A nanobody against a DUF6894 domain

A phenylalanine flanked by two acidic residues sits in a loop of the target, a DUF6894 domain-containing protein from the Rhizobium/Agrobacterium group. The site also takes in a glutamate-rich helix and several mostly nonpolar strand residues.

The target sequence is: MPRYYFHVRDAEGLSVDFEGADFASDERACDEAKQAAKEMLAERILRDELLDGTMFEVFKSAGVLVAKIPLMSVMRFKLSISQRFDGRE

The starting nanobody is: EVQLVESGGGLVQPGGSLRLSCAASGFTFSNAWMSWVRQAPGKGLEWIGRIDPGGETNYNPSLQSLVTISRDNSKNTLYLQMNSLRAEDTATYYCARHYRQVPAVAYWGQGTTVTVSS

All structures and binding outcomes here are computed, and none has been checked by experiment. Numbering runs sequentially along each chain and follows no antibody scheme.

At the start, the binder's CDR3 makes most of the contacts. Its Arg97, Tyr99, Arg100 and Gln101 face the target helix, Val102 reaches the strands, and Pro103 and Ala104 lie along the loop. The best design so far is the reference, and each step is made from it.

Against this target, Gln101 to Tyr makes for an essentially unchanged binder in the prediction. The glutamine rests against target Glu32 and shares a backbone hydrogen bond with it. The tyrosine loses that bond but also reaches Ala21 and Phe23, perhaps an even trade. The reference keeps Gln101.

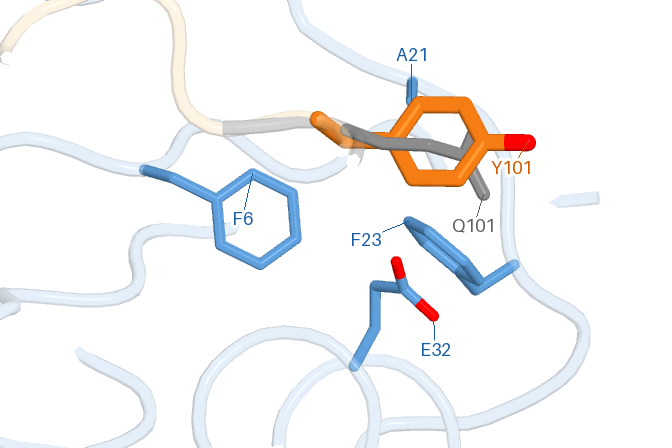
Binder Gln101 to Tyr, with the old side chain gray, the new one orange, and target Phe6, Ala21, Phe23 and Glu32 blue. In every panel, a dashed line is a polar contact in that particular model; the text goes by what most predictions agree on, which may be fewer bonds.

My expectation from the model is that Tyr99 to Lys weakens binding. The tyrosine lies across target Ala36, Glu39, Met40 and Glu43 and hydrogen-bonds to Glu43, whereas the lysine variant cannot be placed reliably. A positive charge seems a poor replacement for the ring, even on an acidic helix. Tyr99 stays.

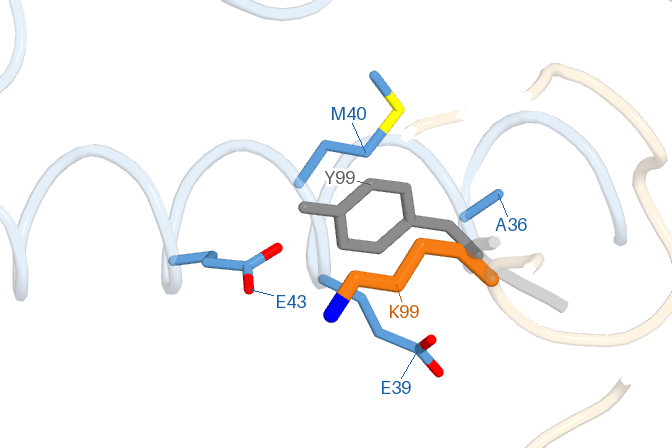
Binder Tyr99 to Lys, beside target Ala36, Glu39, Met40 and Glu43.

With Val105 to Ala on the binder, predicted affinity rises above the reference. The valine has no steady contact, but the alanine meets target Met40 and Phe56, and binder Gln101 gains target Ala21. The smaller side chain probably lets CDR3 settle closer to this nonpolar patch. Ala105 is carried forward.

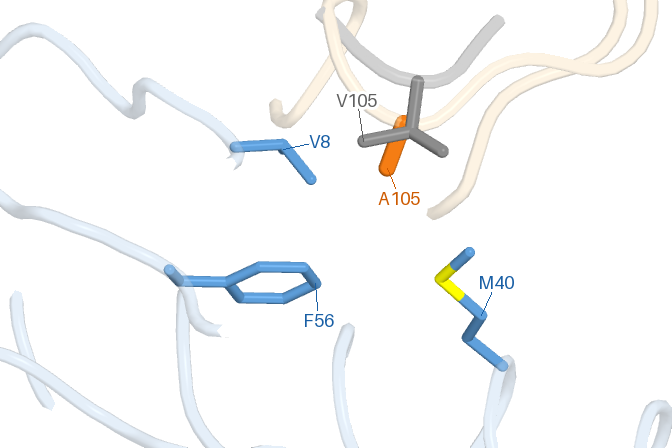
Binder Val105 to Ala, with target Val8, Met40 and Phe56.

The variant combining Arg97 to Asn and Tyr99 to Ala is judged far worse than the reference in modelled binding. It removes the arginine's salt bridge to target Glu43 along with the ring that covers the helix, and no dependable complex emerges. The damage cannot be divided between the substitutions, and neither is kept.

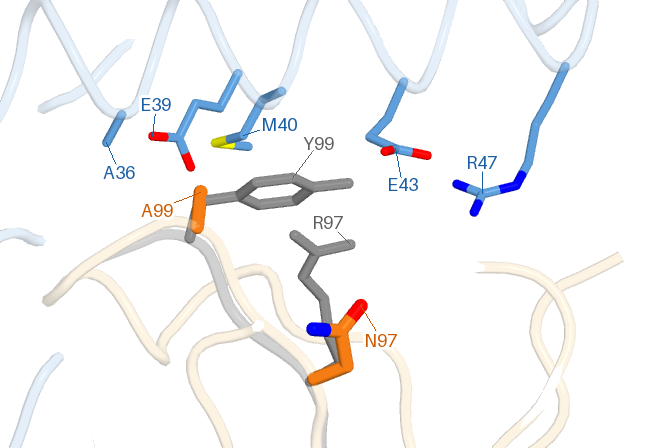
Binder Arg97 to Asn and Tyr99 to Ala, near target Ala36, Glu39, Met40 and Glu43.

Once Pro103 to Ile is made, binding is expected to increase. The proline sits against target Asp17, while the isoleucine engages Phe18, as binder framework residues Val37 and Leu45 now do too. Target Glu19 loses its hydrogen bond to binder Trp47 and its salt bridge to Arg50, and binder Gln101 leaves target Ala21. Burying the phenylalanine plausibly outweighs those losses, and Ile103 joins the reference.

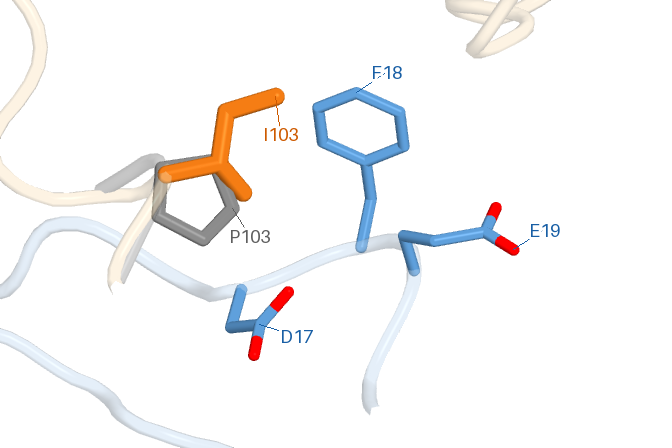
Binder Pro103 to Ile, alongside target Asp17, Phe18 and Glu19.

Together, Trp33 to Tyr and Gln101 to Tyr make for a worse predicted binder. In CDR1, Trp33 only grazes target Glu39, and its replacement holds no steady contact. Tyr101 adds target Phe23 but gives up the backbone bond to Glu32, and binder Arg100 stops packing against that glutamate. Since Tyr101 alone was neutral, I suspect position 33, though the background has changed. The pair is dropped.

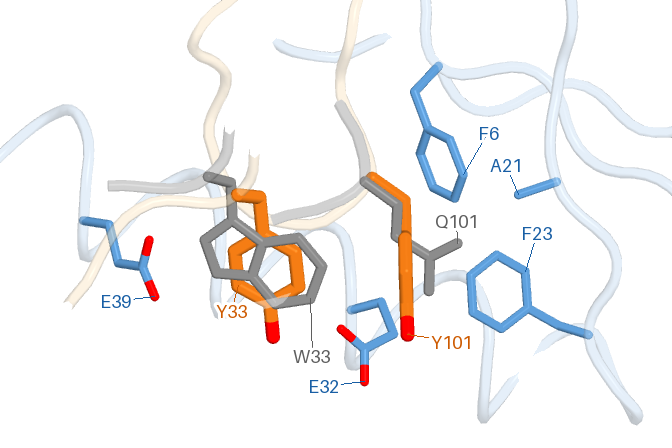
Binder Trp33 to Tyr and Gln101 to Tyr, with target Phe23, Glu32 and Glu39.

My reading of the prediction is that Met34 to Leu with Gln101 to Tyr strengthens binding. Tyr101 again loses the backbone bond, and Arg100 its packing against target Glu32, but the ring now meets target Phe6, Ala21, Phe23 and Glu32, a partly aromatic setting that should suit it. Neither residue at binder position 34 steadily touches the target, so any effect there is presumably indirect. The gain belongs to the pair, and both are kept.

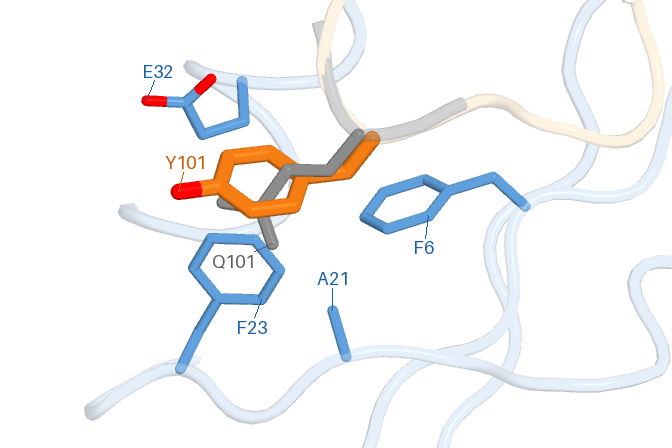
Binder Gln101 to Tyr, among target Phe6, Ala21, Phe23 and Glu32.

With Arg100 to Thr, computed affinity falls far below the reference. The arginine forms salt bridges to target Glu32 and Glu39 while lying along Gln35, Ala36 and Glu39. Threonine retains only Gln35 and Ala36, which suggests that reach and positive charge matter greatly here. Arg100 stays.

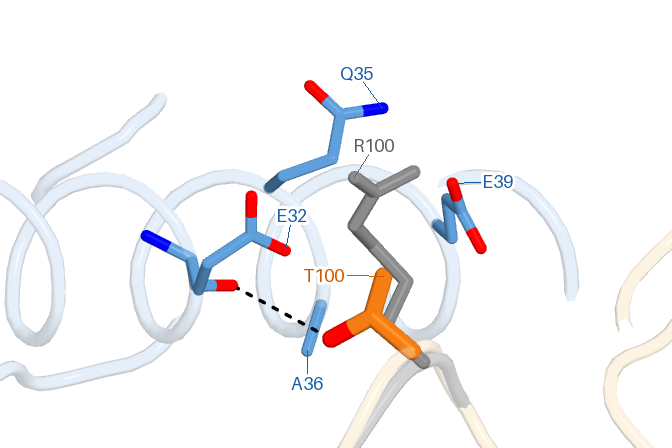
Binder Arg100 to Thr, facing target Glu32, Gln35, Ala36 and Glu39.

The variant carrying Gly26 to Tyr and Tyr99 to Met is judged worse in predicted binding. Position 26 goes from brushing target Arg47 to a backbone hydrogen bond with it. Methionine keeps target Glu39, Met40 and Glu43 but loses Ala36 and the hydrogen bond to Glu43. Binder Val102 also leaves Ala36, and binder Tyr107 loses its bond to Arg47. Poorer coverage of the helix is a likely cause, and neither substitution is retained.

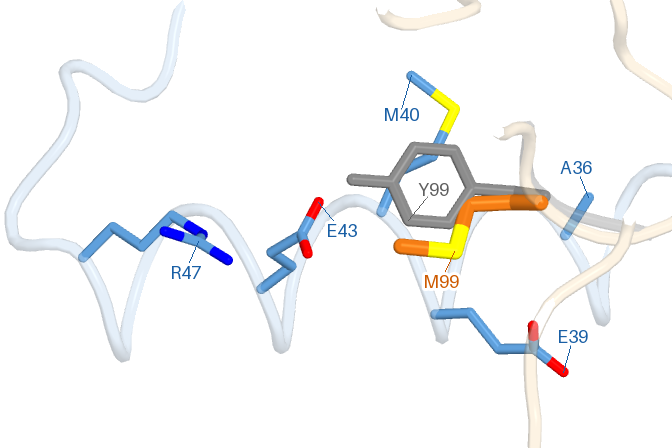
Binder Tyr99 to Met, with target Ala36, Glu39, Met40, Glu43 and Arg47.

Once Gly26 to Asp and Ala105 to Ile are introduced, binding is expected to decrease. Asp26 makes a backbone bond with target Arg47, and Ile105 adds target Val8 to the alanine's Met40 contact. However, binder Ala104, Tyr107 and Trp108 lose their respective contacts with target Val8, Arg47 and Phe18. Bulk at 105 may displace its neighbours, consistent with the earlier valine, though this pair cannot prove it. The reference stands.

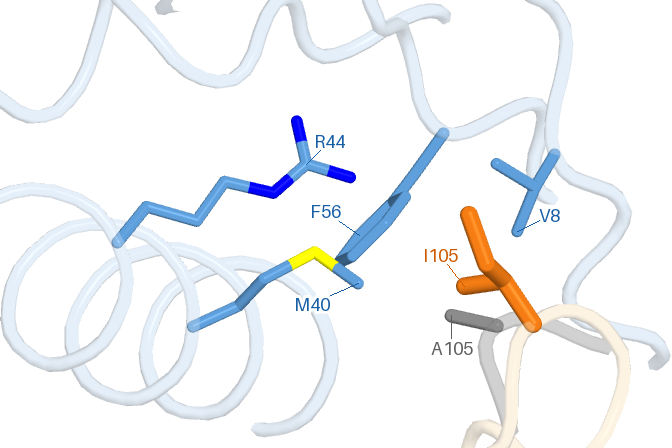
Binder Ala105 to Ile, near target Val8, Met40, Arg44 and Phe56.

Tyr99 to Phe plus Arg100 to Gly makes for a far worse binder in the model. Phenylalanine covers the same helix residues but lacks the hydroxyl to bond with target Glu43. Glycine forfeits the salt bridges and only skims target Ala36 and Glu39. Given the threonine result, losing the arginine could be enough, so the hydroxyl's worth remains unclear. Both substitutions are discarded.

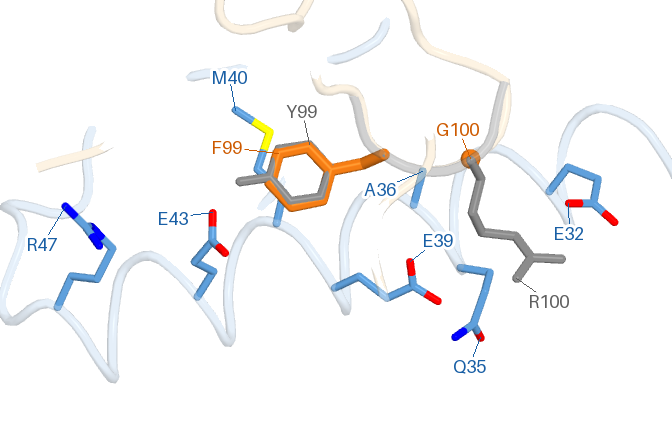
Binder Tyr99 to Phe and Arg100 to Gly, along target Glu32, Ala36, Glu39, Met40 and Glu43.

I expect from the computation that Ile103 to Phe with Ala105 to Gly greatly weakens binding. Phe103 still contacts target Phe18, while Gly105 loses Met40 and scarcely reaches Val8 and Ser15. Binder Ala104 picks up target His7. The missing methyl, the larger ring or both may reseat CDR3 unfavorably. The reference is unchanged.

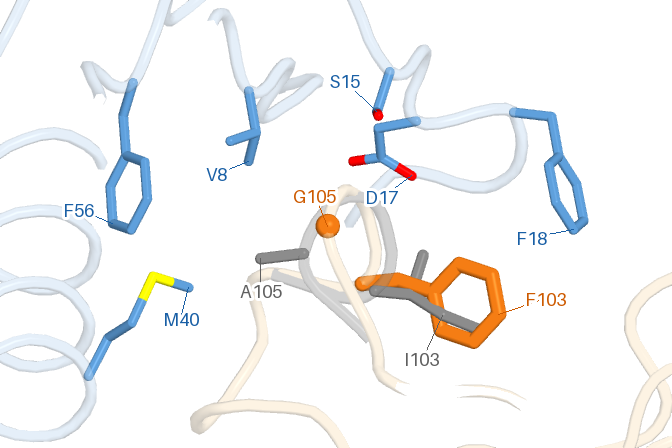
Binder Ile103 to Phe and Ala105 to Gly, with target Val8, Ser15, Phe18 and Met40.

With Arg97 to Pro, predicted affinity drops steeply. The salt bridge to target Glu43 is no longer possible, and the model finds no convincing placement. Proline also restricts the backbone at the base of CDR3, so the cost may involve shape as well as charge. Arg97 remains.

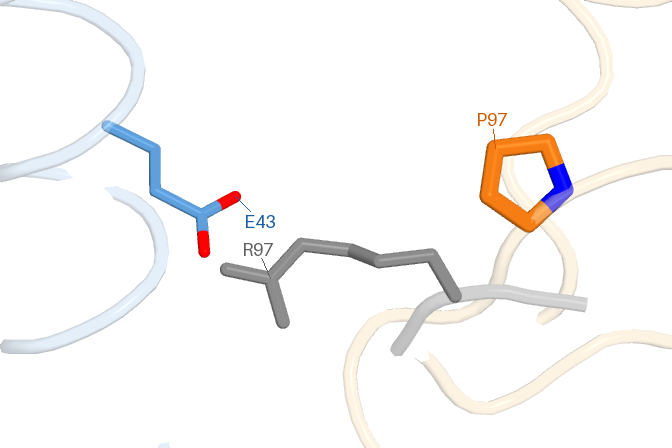
Binder Arg97 to Pro, opposite target Glu43.

The variant with Tyr99 to Trp and Ile103 to Arg is judged much worse in computed binding. Tryptophan keeps most helix contacts and still hydrogen-bonds to target Glu43. Arg103 leaves target Phe18 to bond with the backbone of Gly20, and binder Val37, Leu45 and Trp47 all lose Phe18 too. The breakup of that nonpolar cluster looks the likelier cause. Neither substitution goes forward.

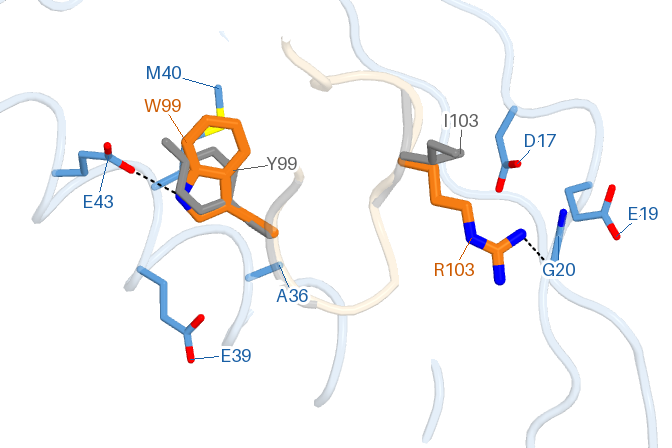
Binder Tyr99 to Trp and Ile103 to Arg, with target Gly20, Ala36, Glu39, Met40 and Glu43.

Once Trp33 to Tyr and Ile103 to Asp are combined, binding is expected to decrease sharply. Trp33 has no steady contact in the reference, whereas Ile103 lies against target Phe18. The variant yields no trustworthy complex to inspect, but a carboxylate should be unwelcome beside that ring and its acidic neighbours. The pair is set aside.

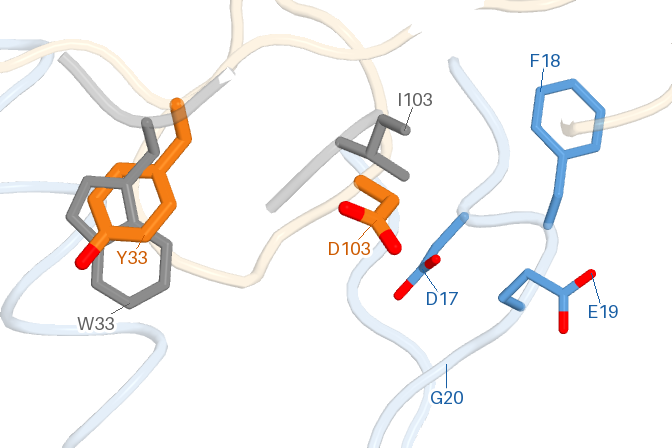
Binder Trp33 to Tyr and Ile103 to Asp, with target Asp17, Phe18, Glu19 and Gly20.

Asn58 to Asp with Tyr107 to Trp makes for a better predicted binder. Position 58, in CDR2, has no steady contact before or after. Trp107 exchanges the tyrosine's hydrogen bond to target Arg47 for a glancing touch on Glu43. Binder Gly26 regains its backbone bond to Arg47, while Val102 and Ala105 lose target Ala36 and Met40 respectively. These contacts do not explain the gain, but both substitutions are kept.

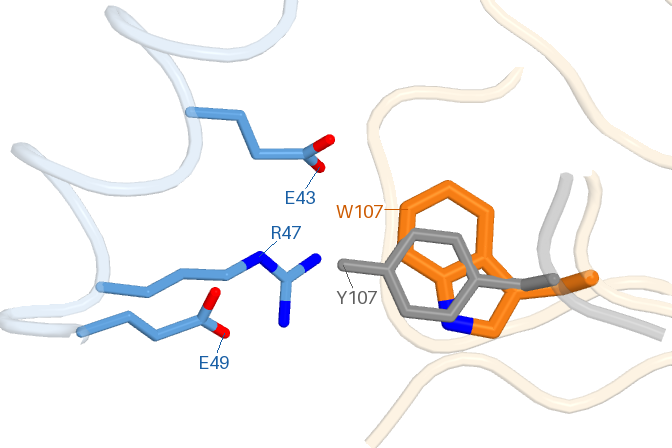
Binder Tyr107 to Trp, near target Glu43, Arg47 and Glu49.

The best design overall carries Met34 to Leu, Asn58 to Asp, Gln101 to Tyr, Pro103 to Ile, Val105 to Ala and Tyr107 to Trp. It is predicted to bind far better than the start, with a confidently modelled interface.

Its sequence is: EVQLVESGGGLVQPGGSLRLSCAASGFTFSNAWLSWVRQAPGKGLEWIGRIDPGGETDYNPSLQSLVTISRDNSKNTLYLQMNSLRAEDTATYYCARHYRYVIAAAWWGQGTTVTVSS

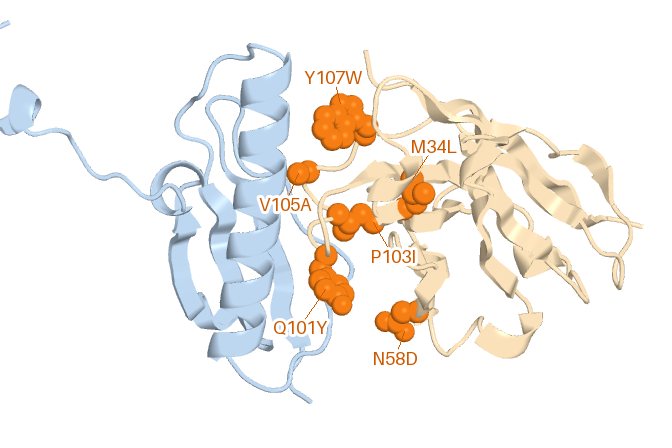
The whole final complex, with the target pale blue, the binder pale orange and side chains that differ from the start as orange spheres.

Along the target helix, the predictions favor binder arginines at 97 and 100 to pair with the glutamates, and a tyrosine at 99 to cover the surface and bond to Glu43. Around target Phe18 they favor isoleucine at binder position 103, supported by framework Val37, Leu45, Trp47 and Trp108. Binder Tyr101, Val102 and Ala104 cover the strands and adjoining loop, and alanine is the preferred size at 105. Tyr101 is favored only as tested with Leu34, and Trp107 only with Asp58. The predictions argue against giving up either arginine or the ring at 99 and, less directly, against charge at 103 and either branching or glycine at 105.